Swapping residues in a minibinder against a bacterial PilT domain protein

The target was a bacterial PilT domain protein.

Target sequence: MKYLVDTHILLWSFIEPEQLSKNVKIILLDENNDIYYSPINLWEISIKYSLKKLDLKGLKPEEFFEELDNSYYLCKEINNPDIITNYHLPLHHKDPFDRFLVWEAIRNDFVLITVDGSINEYKNDGLRTVN

Starting binder: SLRELVEQAREIAERFDDDRFREAYEILRDFVEAGREDDEDELANTVFRAISALRSARDFSDEDARELARELRRLL

This is the structural model for those sequences.
Amino acid sequence: MKYLVDTHILLWSFIEPEQLSKNVKIILLDENNDIYYSPINLWEISIKYSLKKLDLKGLKPEEFFEELDNSYYLCKEINNPDIITNYHLPLHHKDPFDRFLVWEAIRNDFVLITVDGSINEYKNDGLRTVN
Amino acid sequence: SLRELVEQAREIAERFDDDRFREAYEILRDFVEAGREDDEDELANTVFRAISALRSARDFSDEDARELARELRRLL
């Protein structure tokens, strides 16, 4: 199964695994699953770090990325259609990071791993989620 | 037992020149040495960190490493 993580899940998997549910831990650790992150996760991390809204437990964003790049995570490369067609996604949610991840998951058949219940409205648009 | 799994991790870490196998062994060894084996939350987090390290190793295709990861996962 192909999974895409939101930024909270990504960060918690490296620095606060106690925040992950048991179900998410099992999914992330199953060698038969393909676990993806998006460059959009990295952008969100960088922005929130500069705004002092993100605690990386003493790591700089570059150090976090080095751990991620040397991990089992796969990078989902962004293509231009995934970006420019996002306007088709209904405006249930206004956070551009979340909108991108939701649309990426719908277009590319990912299951989105997320703790954010507010995106469940997108199930009618083809979004699949786990937590 | 968890002590048996620590020994398996040590043996794997000695066979390969791979920092991730060393990391997995050290995570498990330190947990056992701290005497916190009956703390279920600490065990689950320790298991998660150890398996994540194993899966990130260049030599994770090794069957003993895969089996160790599966045995550790059963502790969740």

All structures and binding effects described here were predicted by computer, and none was measured in a lab.

Round 1 put lysine in place of the binder's Leu76, which rested against target Ile26 and hydrogen bonded through its backbone to target Lys22. The prediction was that, should this swap be adopted, the target would be held more weakly. The lysine found no lasting partner, and binder Arg73 lost its salt bridge to target Asp30. A charged side chain was probably a poor substitute beside the greasy Ile26.

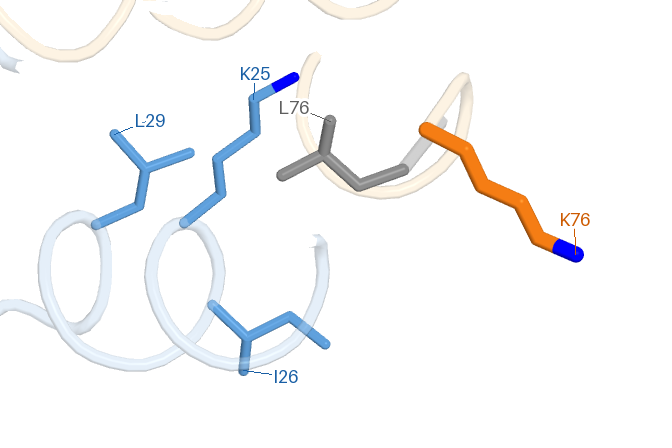
Lysine (orange) in place of binder Leu76 (gray), with target Lys25, Ile26 and Leu29 in blue. Only one of the repeated predictions is pictured each time, with dashes for its possible hydrogen bonds; a bond that most other predictions lack is treated as absent in the text.

Round 2 returned to the starting binder and tried threonine in place of Arg20, a second-helix residue that formed a salt bridge with target Glu67 and a hydrogen bond to the backbone of target Asn70. The model suggested that this hindered recognition of the target. The much shorter threonine kept neither link, and binder Arg55 and Ser56 slipped off target Leu29 and Ser71, respectively. Those wider losses may have contributed to the decline.

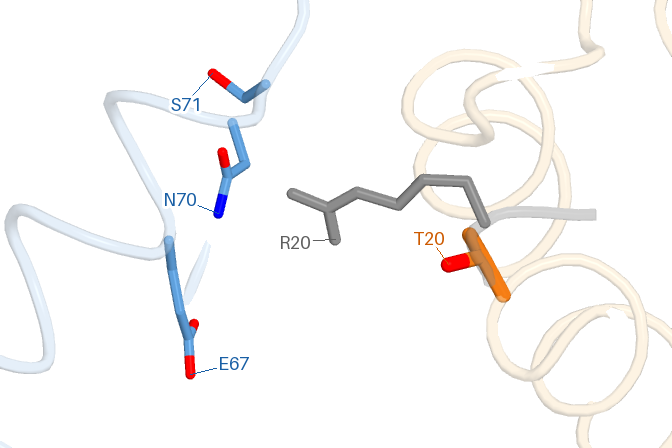
Threonine in place of binder Arg20, with target Glu67, Asn70 and Ser71.

Round 3 changed the binder's third helix, with aspartate in place of Ala44, arginine in place of Asn45 and asparagine in place of Ser52. On the target, the old residues had respectively grazed Lys25, leaned on Glu18, and brushed Leu29 and Tyr72. If tested, this variant was expected to come out behind the starting binder. Asp44 and Arg45 formed salt bridges with target Lys25 and Glu18, and Asn52 hydrogen bonded to target Tyr72, while binder Arg49 left target Pro17. These mostly attractive changes did not explain the result.

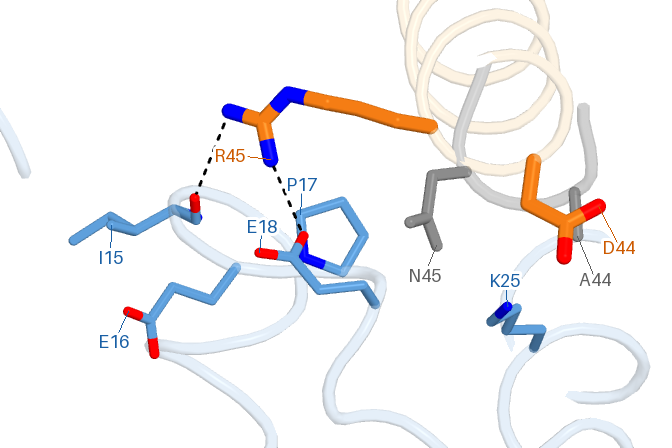
Arginine and aspartate in place of binder Asn45 and Ala44, with target Pro17, Glu18 and Lys25.

Round 4 gave the binder tyrosine in place of Arg20, tryptophan in place of Phe48 and histidine in place of Ser56. Arg20 had reached target Glu67 and Asn70, and Ser56 had met target Ser71 and the backbone of Tyr72. Phe48, on the third helix, had nestled among target Ser13, Pro17, Leu20, Lys25, Leu28 and Leu29. With these swaps adopted, the target was predicted to be held far more weakly. The binder could no longer be placed reliably on it. Tryptophan may have been too bulky for that pocket, but the effects of the swaps could not be separated.

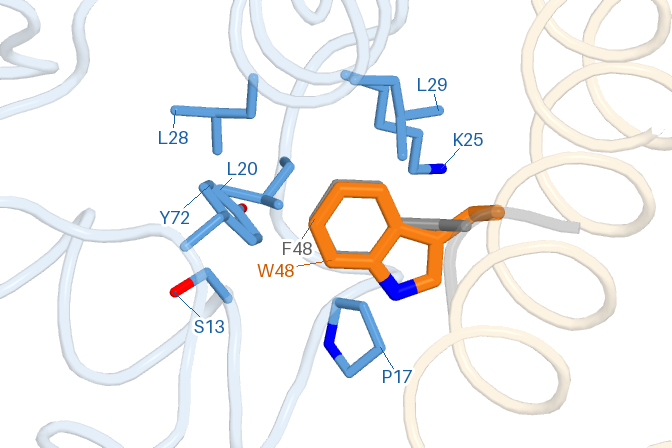
Tryptophan in place of binder Phe48, with target Ser13, Pro17, Leu20, Lys25, Leu28 and Leu29.

Round 5 put glutamine in place of binder Arg49, glutamate in place of Arg55 and tyrosine in place of Phe60. Arg49 had lain against target Pro17, and Phe60, in a loop, had skimmed target Glu31. Arg55 had touched target Leu29 and Tyr72 and hydrogen bonded to the Leu28 backbone. The model suggested that the combination greatly hindered recognition. Gln49 still met Pro17, but Tyr60 had no stable partner, Glu55 sat near target Glu31, and binder Arg66 lost its salt bridge to that residue. Repulsion between the glutamates was a plausible cause, though it was not tested alone.

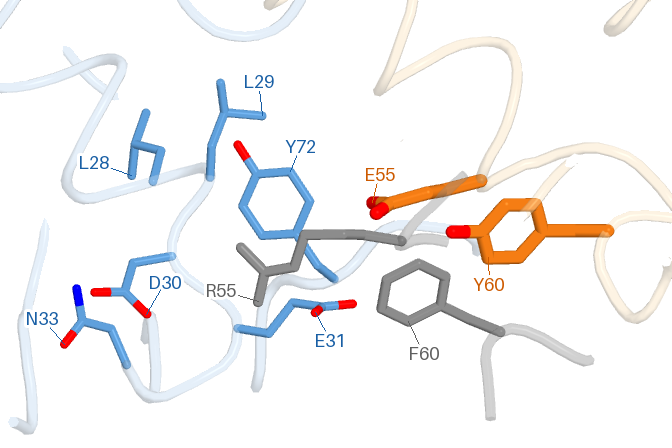
Glutamate and tyrosine in place of binder Arg55 and Phe60, with target Leu28, Leu29, Glu31 and Tyr72.

Round 6, still on the starting binder, tried arginine in place of Gln8, glutamate in place of Arg22 and tyrosine in place of Phe48. Only Phe48, in its largely hydrophobic pocket, had been in consistent contact with the target. If tested, this variant was expected to come out ahead, and it became the best design so far. Tyr48 kept the pocket contacts and added a hydrogen bond to the backbone of target Ser13, while binder Arg55 gained one to the backbone of target Asp30. Arg8 and Glu22 stayed out of the interface. The tyrosine hydroxyl may have helped, but the three swaps were assessed and carried forward together, so none could take sole credit.

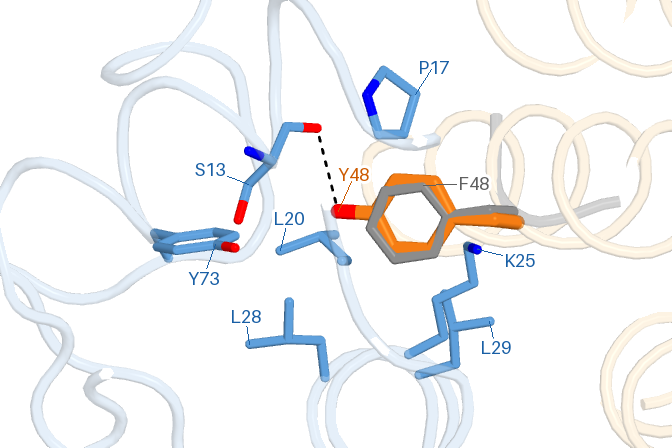
Tyrosine in place of binder Phe48, with target Ser13, Pro17, Leu20, Lys25, Leu28 and Leu29.

Round 7 put glycine in place of binder Ile51, which sat on the third helix against target Leu29. Should this swap be adopted, the prediction ran, the target would be held far more tightly. Gly51 hardly reached Leu29, but binder Arg55 gained a hydrogen bond to the backbone of target Asn33, and binder Phe60 and Arg66 settled against target Glu31. Glycine usually destabilizes a helix, yet here removing a branched side chain may have let its neighbors approach more closely. Gly51 joined the best design so far.

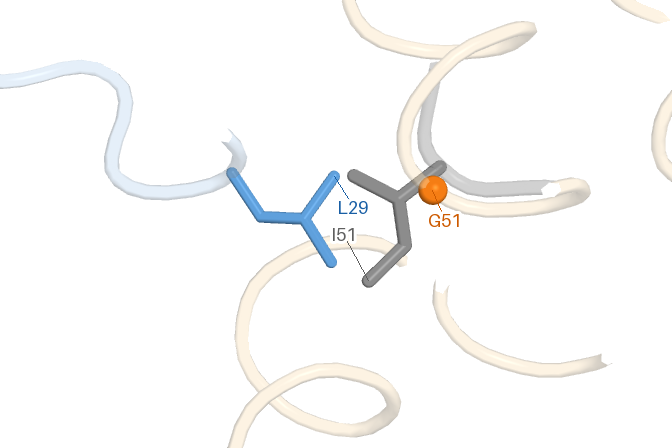
Glycine in place of binder Ile51, with target Leu29.

Round 8 tried lysine in place of Leu76 on this updated binder, where the leucine lay against target Lys25 and Ile26. The model suggested that the swap severely hindered recognition. Lys76 only grazed Lys25, binder Asn45 let go of target Glu18 and Lys25, and binder Arg49 left target Pro17. As in round 1, trading a hydrophobic contact for a positive charge near target lysines was the likely problem.

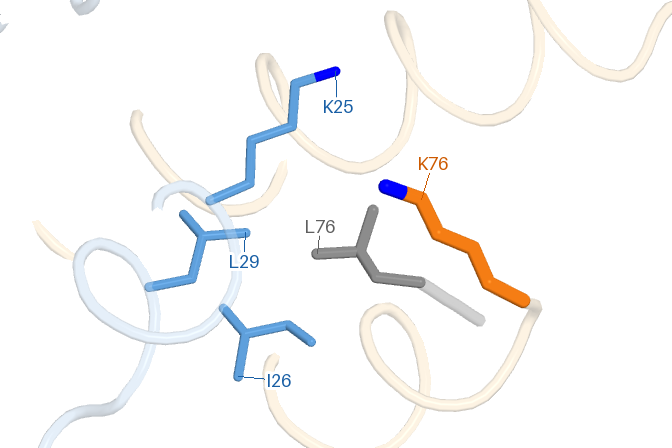
Lysine in place of binder Leu76, with target Lys25, Ile26 and Leu29.

Round 9 put arginine in place of the same Leu76, the binder's contact with target Lys25 and Ile26. In a test, this variant would be expected to finish far behind the best design so far. Arginine still touched Ile26 but brought its charge close to target Lys22, and binder Arg73 and Arg49 came off target Ile26 and Pro17. This patch seemed to disfavor either positive side chain.

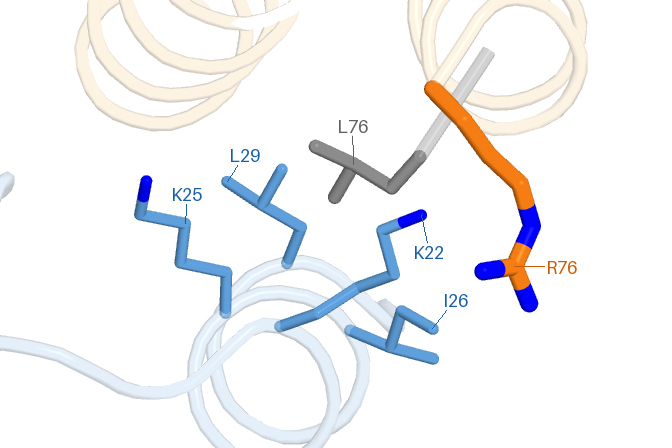
Arginine in place of binder Leu76, with target Lys22, Lys25, Ile26 and Leu29.

Round 10 tried aspartate in place of binder Arg20, which still linked to target Glu67 and Asn70. With this swap adopted, the target was predicted to be held about equally tightly, and it was not kept. Aspartate lost both links, but nothing else at the interface changed. That a charge reversal was tolerated suggested that the arginine's own contacts were worth less than they appeared.

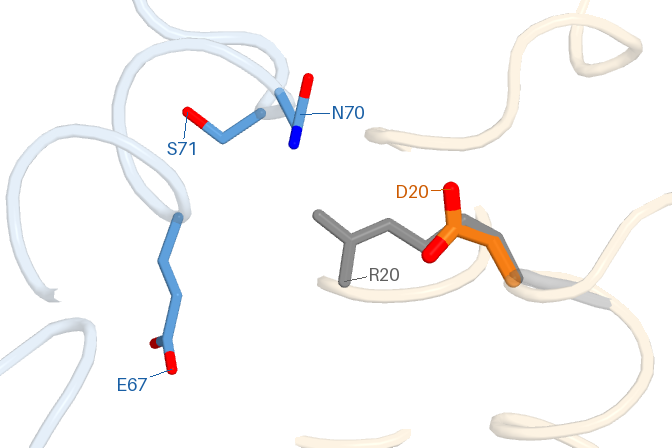
Aspartate in place of binder Arg20, with target Glu67, Asn70 and Ser71.

Round 11 put glutamine in place of binder Glu40, a third-helix residue in a salt bridge with target Lys22. The model indicated that this greatly hindered recognition. Gln40 had no lasting target contact, binder Ser56 lost its hydrogen bond to target Tyr72, and binder Phe60 left target Glu31. Since glutamine is nearly the same size as glutamate, the negative charge was probably what mattered.

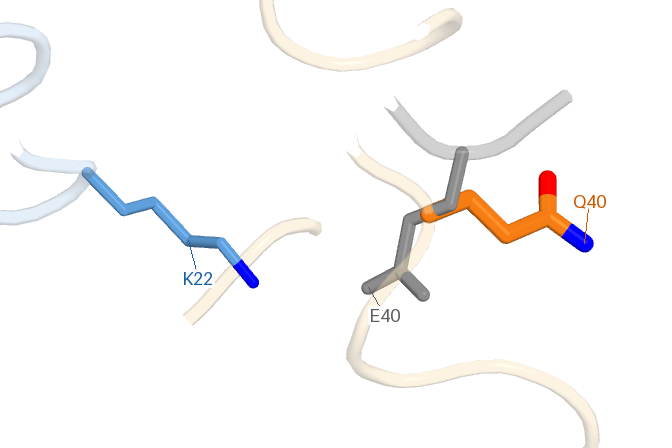
Glutamine in place of binder Glu40, with target Lys22.

Round 12 tried serine in place of binder Arg55, which by then hydrogen bonded to the target backbone at Leu28, Asp30 and Asn33 and rested on Leu29 and Tyr72. If tested, the variant was expected to trail the best design so far. Of those contacts, serine kept only Tyr72. Binder Tyr48 gained a hydrogen bond to that tyrosine, but Phe60 and Arg66 no longer pressed against target Glu31. Serine was presumably too short to reach the backbone carbonyls that arginine had gathered.

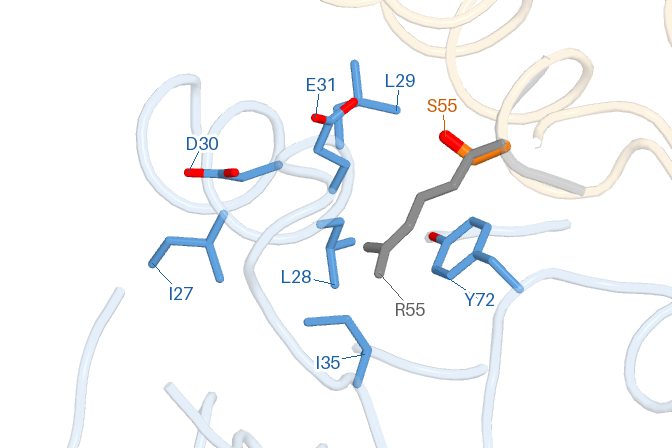
Serine in place of binder Arg55, with target Leu28, Leu29, Asp30, Glu31 and Tyr72.

Round 13 gave the binder proline in place of Arg20, methionine in place of Asn45 and glutamine in place of Arg49. Arg20 had held target Glu67 and Asn70, Asn45 had touched target Glu18 and hydrogen bonded to Lys25, and Arg49 had covered target Pro17. Adopting these swaps was predicted to weaken the hold on the target. Pro20 had no regular partner, Met45 lay against Pro17 and Glu18 without the hydrogen bond, and Gln49 scarcely met Pro17. Either the lost contacts or a proline straining the second helix could have been responsible.

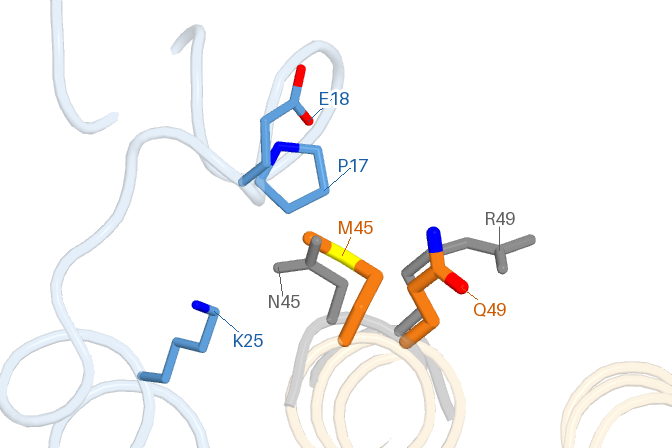
Methionine and glutamine in place of binder Asn45 and Arg49, with target Pro17, Glu18 and Lys25.

Round 14 put phenylalanine in place of Arg66, on the binder's fourth helix, which lay against target Glu31 and formed a salt bridge with it. The model suggested that this hindered recognition. The ring still touched Glu31 but could not pair with its charge. Binder Arg73 picked up a salt bridge to Glu31, apparently without making up the loss.

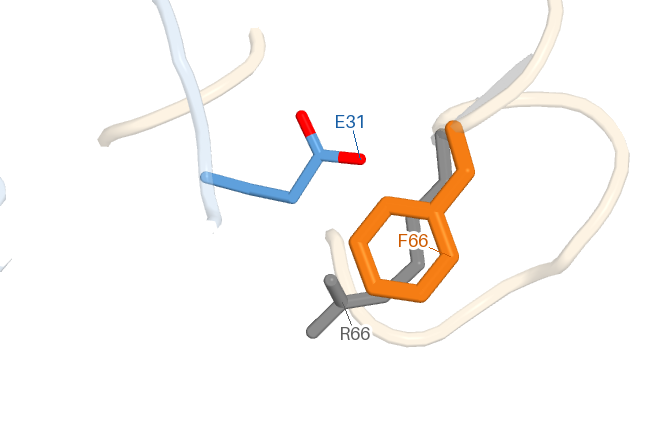
Phenylalanine in place of binder Arg66, with target Glu31.

Round 15 tried alanine in place of binder Arg20, arginine in place of Tyr48 and asparagine in place of Arg55. On the target, these had respectively engaged Glu67 and Asn70, the pocket around Leu20 and Leu28, and the backbone around Asp30. If tested, the variant was expected to land far behind the best design so far. No trustworthy bound arrangement emerged. A charge in the hydrophobic pocket and a shorter reach at position 55 were both reasonable suspects.

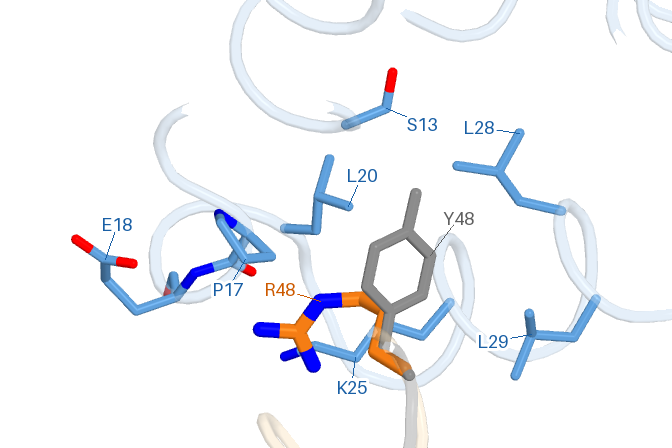
Arginine in place of binder Tyr48, overlaid on the earlier design's pose, with target Ser13, Pro17, Leu20, Lys25, Leu28 and Leu29.

Round 16 put isoleucine in place of binder Arg20, the partner of target Glu67 and Asn70. Were this swap adopted, the modelled hold on the target would be weaker. Isoleucine engaged neither residue, and binder Ser56 lost its hydrogen bond to the backbone of target Tyr72. Threonine had also disturbed Ser56, whereas aspartate had not, so such indirect effects may have mattered more than the missing salt bridge.

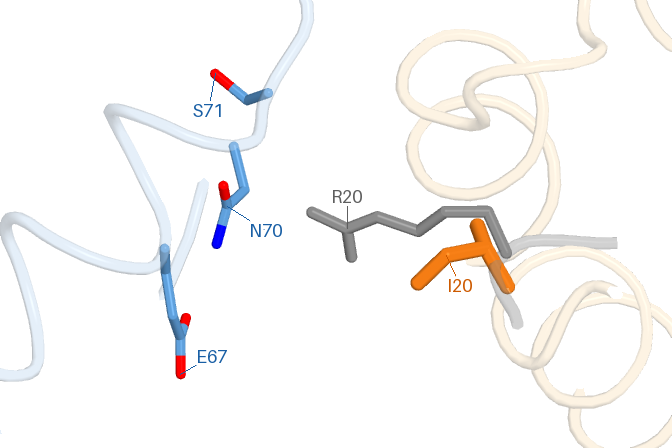
Isoleucine in place of binder Arg20, with target Glu67, Asn70 and Ser71.

The best design overall came from round 7, with arginine in place of Gln8, glutamate in place of Arg22, tyrosine in place of Phe48 and glycine in place of Ile51. It was predicted to bind far better than the starting binder, and its interface was modelled with confidence.

Final binder: SLRELVERAREIAERFDDDRFEEAYEILRDFVEAGREDDEDELANTVYRAGSALRSARDFSDEDARELARELRRLL

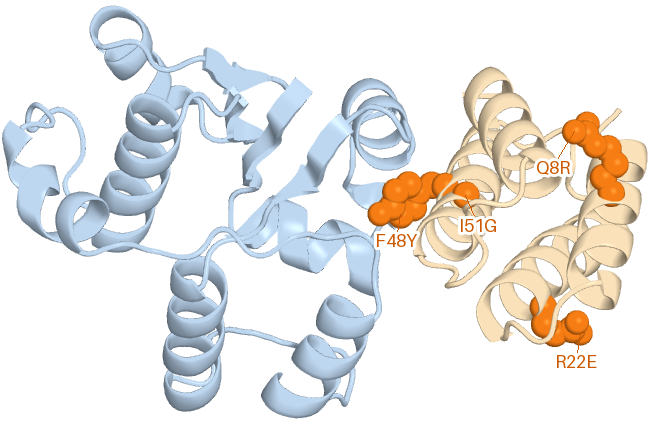
The whole final complex, with the target in pale blue, the binder in pale orange and side chains that differ from the start as orange spheres.

Taken together, the predictions favored a binder anchored by its third helix. That meant tyrosine at 48 in the target's leucine-lined pocket (tested only alongside other swaps), glycine at 51 beside target Leu29, arginine at 55 reaching the target backbone, and negatively charged glutamate at 40 opposite target Lys22. Beyond that helix, they favored arginine at 66 for target Glu31 and hydrophobic leucine at 76 against target Ile26. Binder position 20 did about as well with aspartate as with arginine.

The binder changes they disfavored were a positive charge at 76, threonine or isoleucine at 20, a short side chain at 55, and loss of charge at 40 or 66. Tryptophan or arginine at 48 and glutamate at 55 also looked worth avoiding, although that evidence came only from combined swaps.